Researcher: The target is a heme-binding protein from Alcaligenaceae: MTVLLTDSLSQALGQWLVQQARADGLAPVCIALSHPDGVLHYFLRMDGAPVRTVAIAQAKAYSSARFGTSTLALQERLHRESLLLSDFMDPNLCALPGGIPLELGSTLIGAVGISGRTLAEDHALALQANTFLQQYTD

The starting binder is: SQEEIKKRFEKALSEIIELYEKAVSEGASEEIQAILRVAIRLFDKYAKKGEFTKANLLLAQSFLKAMTKLVNQ

In silico complex, binder last:
Amino acid sequence: MTVLLTDSLSQALGQWLVQQARADGLAPVCIALSHPDGVLHYFLRMDGAPVRTVAIAQAKAYSSARFGTSTLALQERLHRESLLLSDFMDPNLCALPGGIPLELGSTLIGAVGISGRTLAEDHALALQANTFLQQYTD
Amino acid sequence: SQEEIKKRFEKALSEIIELYEKAVSEGASEEIQAILRVAIRLFDKYAKKGEFTKANLLLAQSFLKAMTKLVNQ
């Protein structure tokens, strides 16, 4: 399988996300990037991000990569279908908003997970990752 | 043109606001409503600062597309 979310692209995306996070003056975050199989590829903890957010950011990226959907969409599915996250038999899953699949065209190249702010703020920052990817590859 | 980018950005923001109003009226989850509120604050801040760039337009359009899918389920 060709790796499209390279270390160079991951470093560029991660630094760009840090710049966005600093520009708004809100709480510092952890940023996790995972490959499509859910394996962590890049991680950055901004100074001041709480220790608890280290695992949460990784779990959001993992879950979004494994499902190919955002963690918000996963949470909405659980509510709509009356499912428990534990029904999927994977203790590493997280359905908290803030996880977004990363795609080039129709190809899933990985996922991002953000933790450190309110759940809505985490998710909004994570959504910016795909805007970067559109500009980076064009 | 810069004026075209501004017009399109303001249209996208107006549509995000309409989507938020729809989400509230139809009883979408608090998580969806909260994310829409965060987006409105962000894009309104860009508009007030006059930051009508191609990057900000693309972000607003991408946000609108992603959230429309979830609200309309």

Modeller: Every structure and binding outcome here comes from prediction, not measurement.

Researcher: What does K45H/L70I do to the binder?

Modeller: The pair is predicted to weaken binding. In the starting design, Lys45 grazes target Asp24, and Leu70 rests against target Leu72 and Ala73. The variant cannot be placed reliably, so its contacts are unknown, and neither substitution can be singled out.

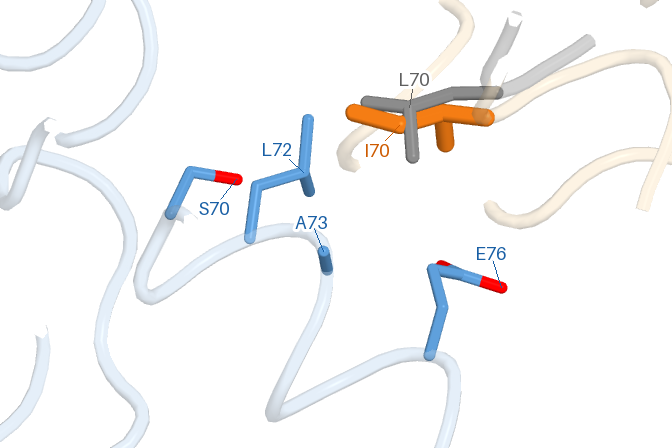
L70I is shown near target Ser70, Leu72, Ala73 and Glu76, with the old side chain gray, the new one orange and target residues blue. Only one of the repeated predictions is pictured each time, with dashes for its possible hydrogen bonds; the text goes by what most predictions agree on, which may be fewer bonds.

Researcher: And A55E, in the binder's third helix?

Modeller: It is predicted to weaken binding greatly. Ala55 only brushes target Thr131 and Gln135. No dependable pose emerges with glutamate, but a charged group may be costly to bury there.

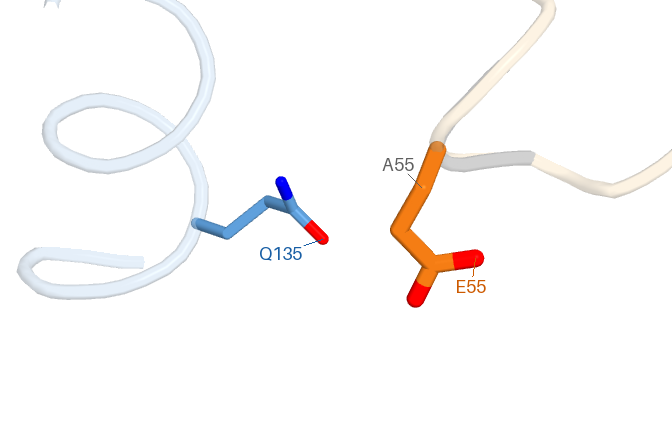
A55E is laid onto the parent's pose beside target Gln135.

Researcher: What about A66M, further along that helix?

Modeller: Weaker binding is predicted. Ala66 lies just within reach of target Leu127. Methionine may need more room than is available, though its placement is uncertain.

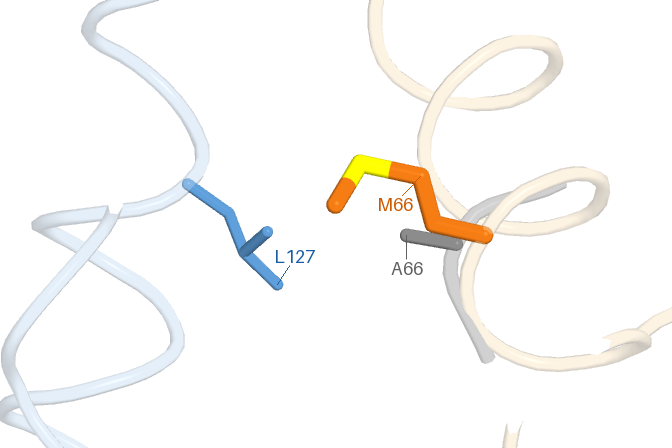
A66M is overlaid on the parent's pose near target Leu127.

Researcher: How does V38M fare in the second helix?

Modeller: That substitution is predicted to weaken binding sharply. Val38 sits against target Ala120 and Glu121. The new design has no trustworthy pose, but a longer side chain could crowd this close approach between helices.

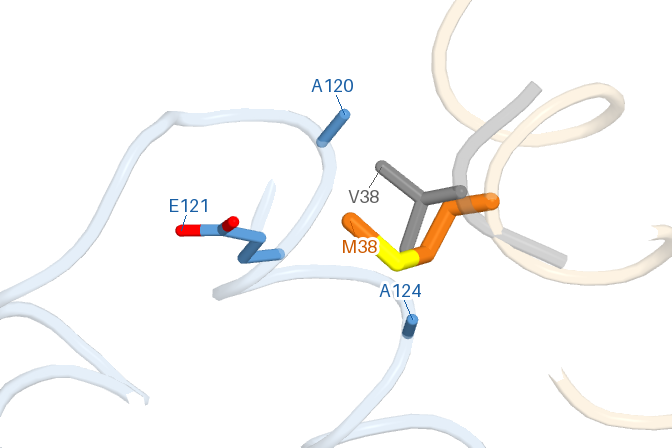
V38M appears with target Ala120, Glu121 and Ala124.

Researcher: What happens with A55I?

Modeller: It is predicted to strengthen binding greatly, and this design becomes the parent sequence. Where alanine hardly reaches the target, isoleucine nestles against target Gln135, and binder Ser62 gains a hydrogen bond to target Gln134. The larger nonpolar side chain probably fills spare space without the cost of burying glutamate's charge.

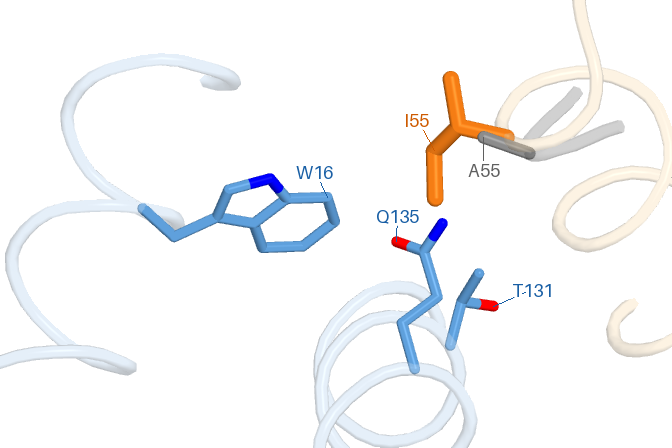
A55I is shown among target Trp16, Thr131 and Gln135.

Researcher: And V38R on that background?

Modeller: Binding is predicted to weaken substantially. Val38 now contacts target Ala120, Glu121 and Ala124, while the arginine design cannot be positioned with confidence. Despite the nearby negative charge, arginine fares poorly, as methionine does, suggesting that long side chains do not fit.

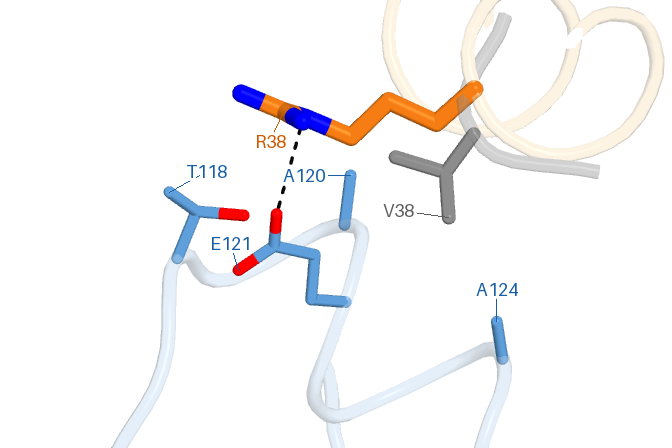
V38R appears beside target Thr118, Ala120, Glu121 and Ala124.

Researcher: What does S62D do in the third helix?

Modeller: It is predicted to strengthen binding by a wide margin, and joins A55I in the parent sequence. Serine's hydrogen bond to target Gln134 gives way to one between aspartate and target Thr131. A carboxylate is a good acceptor for a threonine hydroxyl, which may outweigh the packing lost between binder Ile55 and target Gln135, and between binder Leu70 and target Ala73.

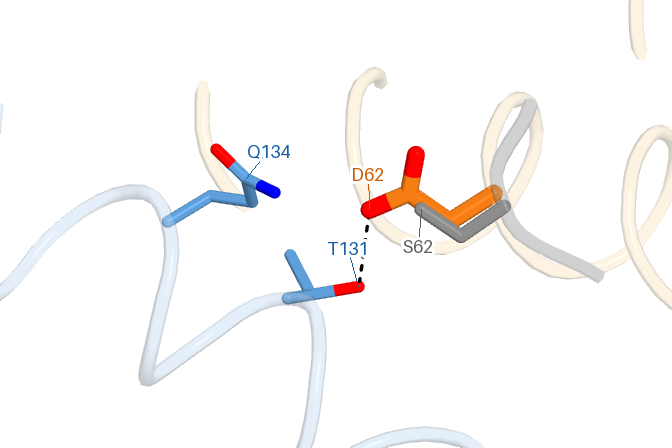
S62D is shown with target Thr131 and Gln134.

Researcher: How about M67W/L70I?

Modeller: Together they are predicted to weaken binding severely. In the parent sequence, Met67 meets target Leu127 and Leu70 meets target Leu72. A bulky indole or a branch nearer the backbone might disturb this nonpolar patch, but the new arrangement is unresolved and the effects cannot be separated.

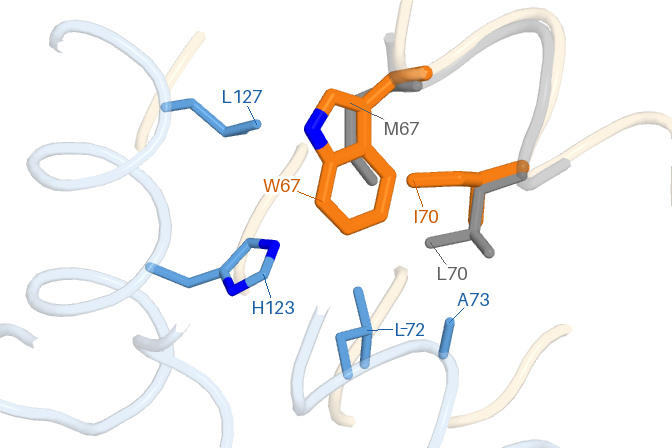
M67W/L70I is laid onto the parent's pose with target Leu72, Ala73, His123 and Leu127.

Researcher: And L59Y/F63L, also in the third helix?

Modeller: Predicted binding is about the same, so the parent sequence stays. Tyr59 keeps leucine's contact with target Gln128, loses target Thr131 and hydrogen-bonds to the backbone of target Ala124. Leu63 retains target Leu127 but gives up Ala124. Binder Ile55, Met67 and Leu70 gain packing, while binder Lys45 loses a hydrogen bond to the backbone of target Asp24. These gains and losses may cancel.

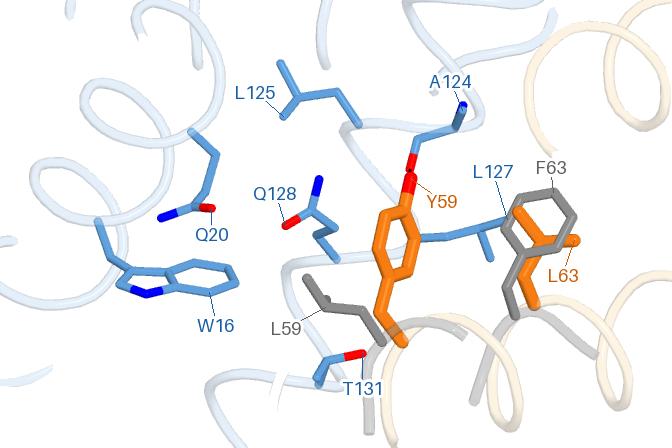
L59Y/F63L appears with target Trp16, Gln20, Ala124, Leu125, Leu127, Gln128 and Thr131.

Researcher: What follows from I55S?

Modeller: Much weaker binding is predicted. In the parent sequence, Ile55 leans on target Trp16, whereas serine only skims target Thr131 and Gln135. A small polar group seems a poor replacement for hydrocarbon against that aromatic ring.

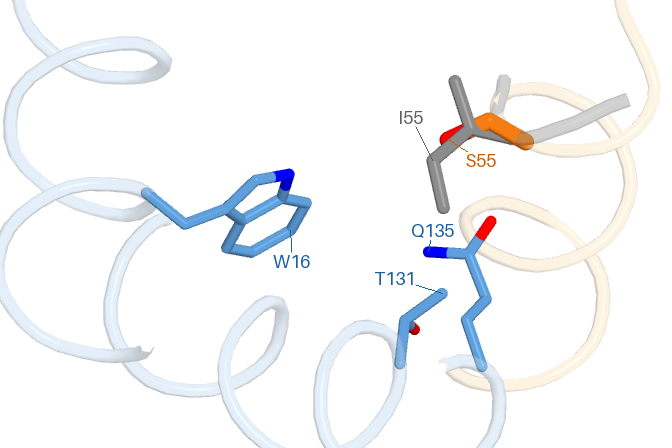
I55S is shown near target Trp16, Thr131 and Gln135.

Researcher: And L58Y, a helical turn away?

Modeller: It leaves predicted binding essentially unchanged and is not kept. Leucine and tyrosine both lie against target Gln135, so the ring appears to add little.

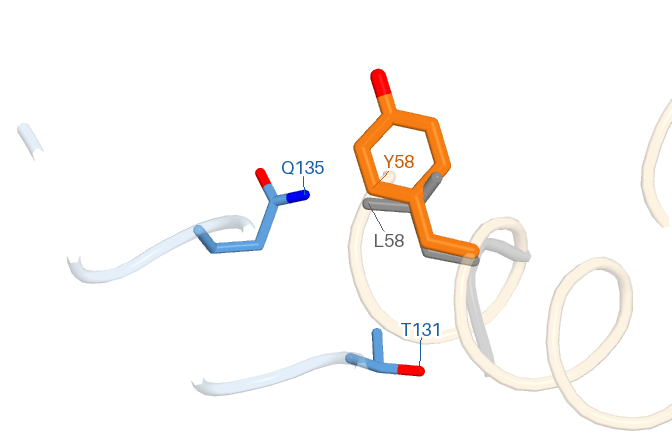
L58Y appears beside target Thr131 and Gln135.

Researcher: What about its neighbour, with L59A?

Modeller: This is predicted to weaken binding greatly. Leu59 covers target Gln128 and Thr131, but alanine scarcely reaches the threonine. Binder Phe63 also loses target Ala124, although binder Leu70 regains target Ala73. Shortening the side chain probably leaves a gap in the interface.

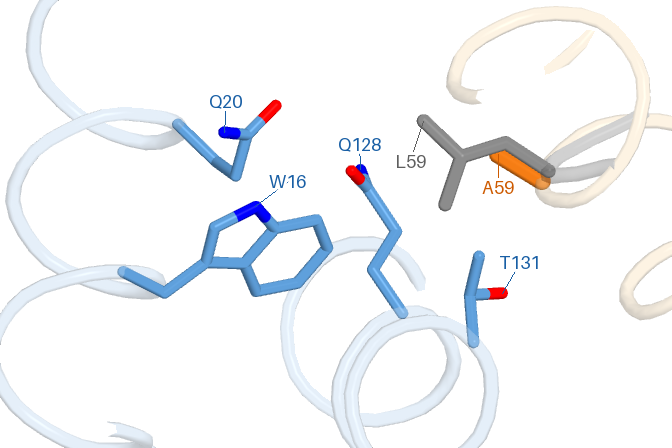
L59A is shown with target Trp16, Gln20, Gln128 and Thr131.

Researcher: How does K45R/I55V compare?

Modeller: The combination is predicted to weaken binding. Arg45 keeps lysine's hydrogen bond to the target backbone at Asp24 and adds one at Ala23. Val55, however, makes only glancing contact with target Trp16, Thr131 and Gln135. Losing isoleucine's fit against the tryptophan is a plausible cause, consistent with I55S, but neither substitution is isolated.

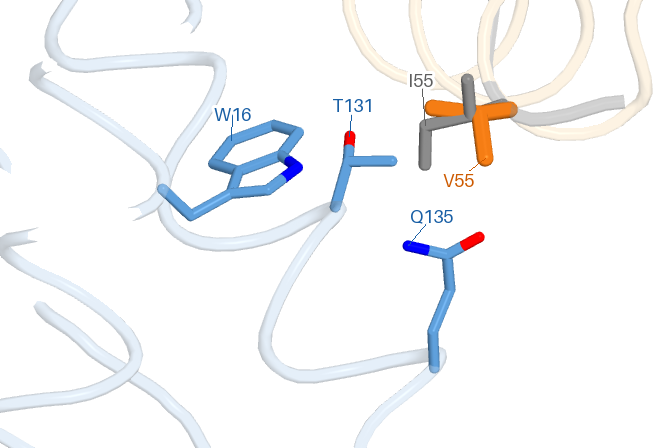
I55V appears among target Trp16, Thr131 and Gln135.

Researcher: And I35V/A66S?

Modeller: Binding is predicted to hold roughly steady, and neither is carried forward. In the second helix, Val35 keeps isoleucine's contacts with target Ala120 and His123 but loses Leu72. Ser66, like alanine, only grazes target Leu127. Binder Leu70 picks up target Ala73, while binder Lys45 loses its hydrogen bond to target Asp24.

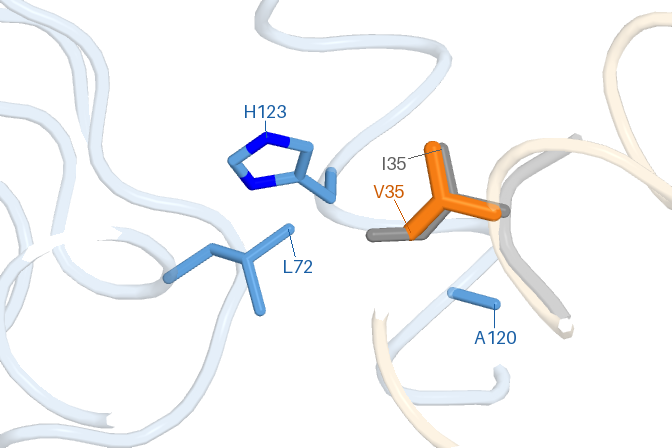
I35V is shown beside target Leu72, Ala120 and His123.

Researcher: What does L59Q do?

Modeller: It is predicted to weaken binding sharply. Glutamine still meets target Thr131, and trades leucine's packing against target Gln128 for hydrogen bonds to it and to target Gln20. Binder Leu70 gains target Ala73, but binder Lys45 and Phe63 lose target Asp24 and Ala124, respectively. The new bonds may not repay the cost of taking an amide out of water. With the alanine and tyrosine designs, this suggests a need for hydrophobic bulk.

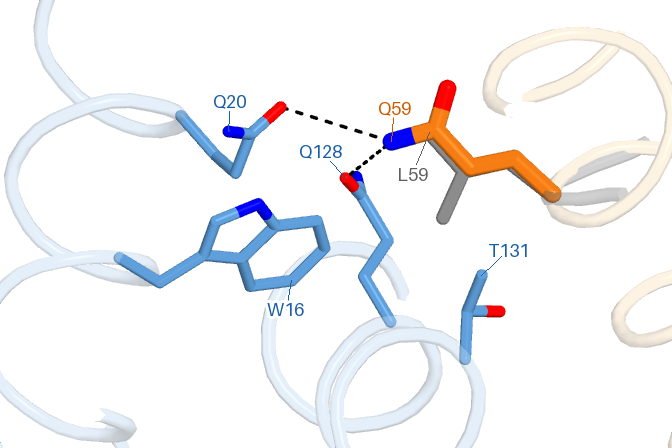
L59Q appears with target Trp16, Gln20, Gln128 and Thr131.

Researcher: How about A34S/I35R?

Modeller: Far weaker binding is expected. In the parent sequence, Ala34 brushes target Ala120, and Ile35 fits among target Leu72, Ala120 and His123. Arginine may be too long and too charged for that site, but there is no reliable model of the complex, and serine could contribute.

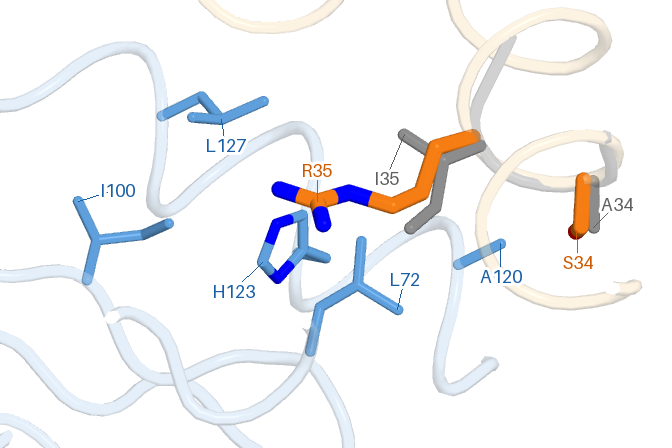
A34S/I35R is overlaid on the parent's pose with target Leu72, Ile100, Ala120, His123 and Leu127.

Researcher: And I35V/A39G?

Modeller: This pair is predicted to strengthen binding, and both enter the parent sequence. Val35 again keeps target Ala120 and His123 while losing Leu72, and binder position 39 has no consistent target contact as alanine or glycine. Binder Leu70 regains target Ala73, while binder Lys45 and Phe63 lose target Asp24 and Ala124, respectively. These contacts do not explain the gain, and neither substitution appears alone.

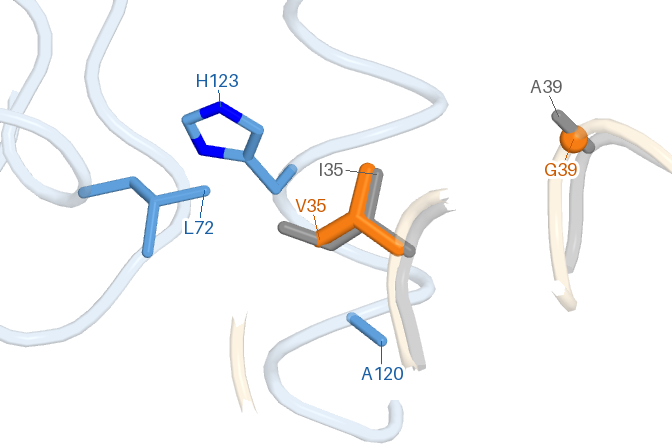
I35V/A39G is shown with target Leu72, Ala120 and His123.

Researcher: Which design comes out best overall?

Modeller: The one carrying I35V/A39G/A55I/S62D, which has a confidently modelled interface and is predicted to bind far more strongly than the start: SQEEIKKRFEKALSEIIELYEKAVSEGASEEIQAVLRVGIRLFDKYAKKGEFTKINLLLAQDFLKAMTKLVNQ

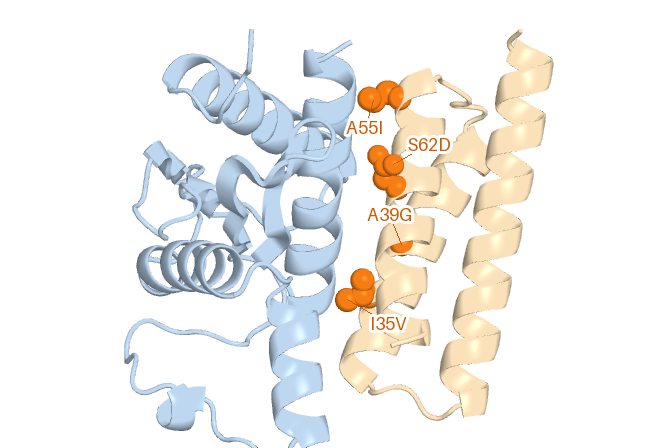
The whole final complex shows the target in pale blue and the binder in pale orange, with side chains that differ from the start as orange spheres.

Researcher: What does this target want from a binder?

Modeller: On the binder's third helix, the predictions favor isoleucine at 55 against target Trp16 and Gln135, hydrophobic bulk at 59 against target Gln128 and Thr131, and aspartate at 62 to hydrogen-bond with that threonine. Binder Leu58, Phe63 and Leu70 extend the nonpolar face.

On the second helix, they favor compact nonpolar residues at 35 and 38, around target Ala120. Nearby, binder Ser29 hydrogen-bonds to target Glu76 and binder Ile32 meets target Leu72, though no substitution tests either.

The changes to avoid are long side chains at 38, small or charged ones at 55, and alanine or glutamine at 59, where extra hydrogen bonds are not predicted to make up for leucine's fit.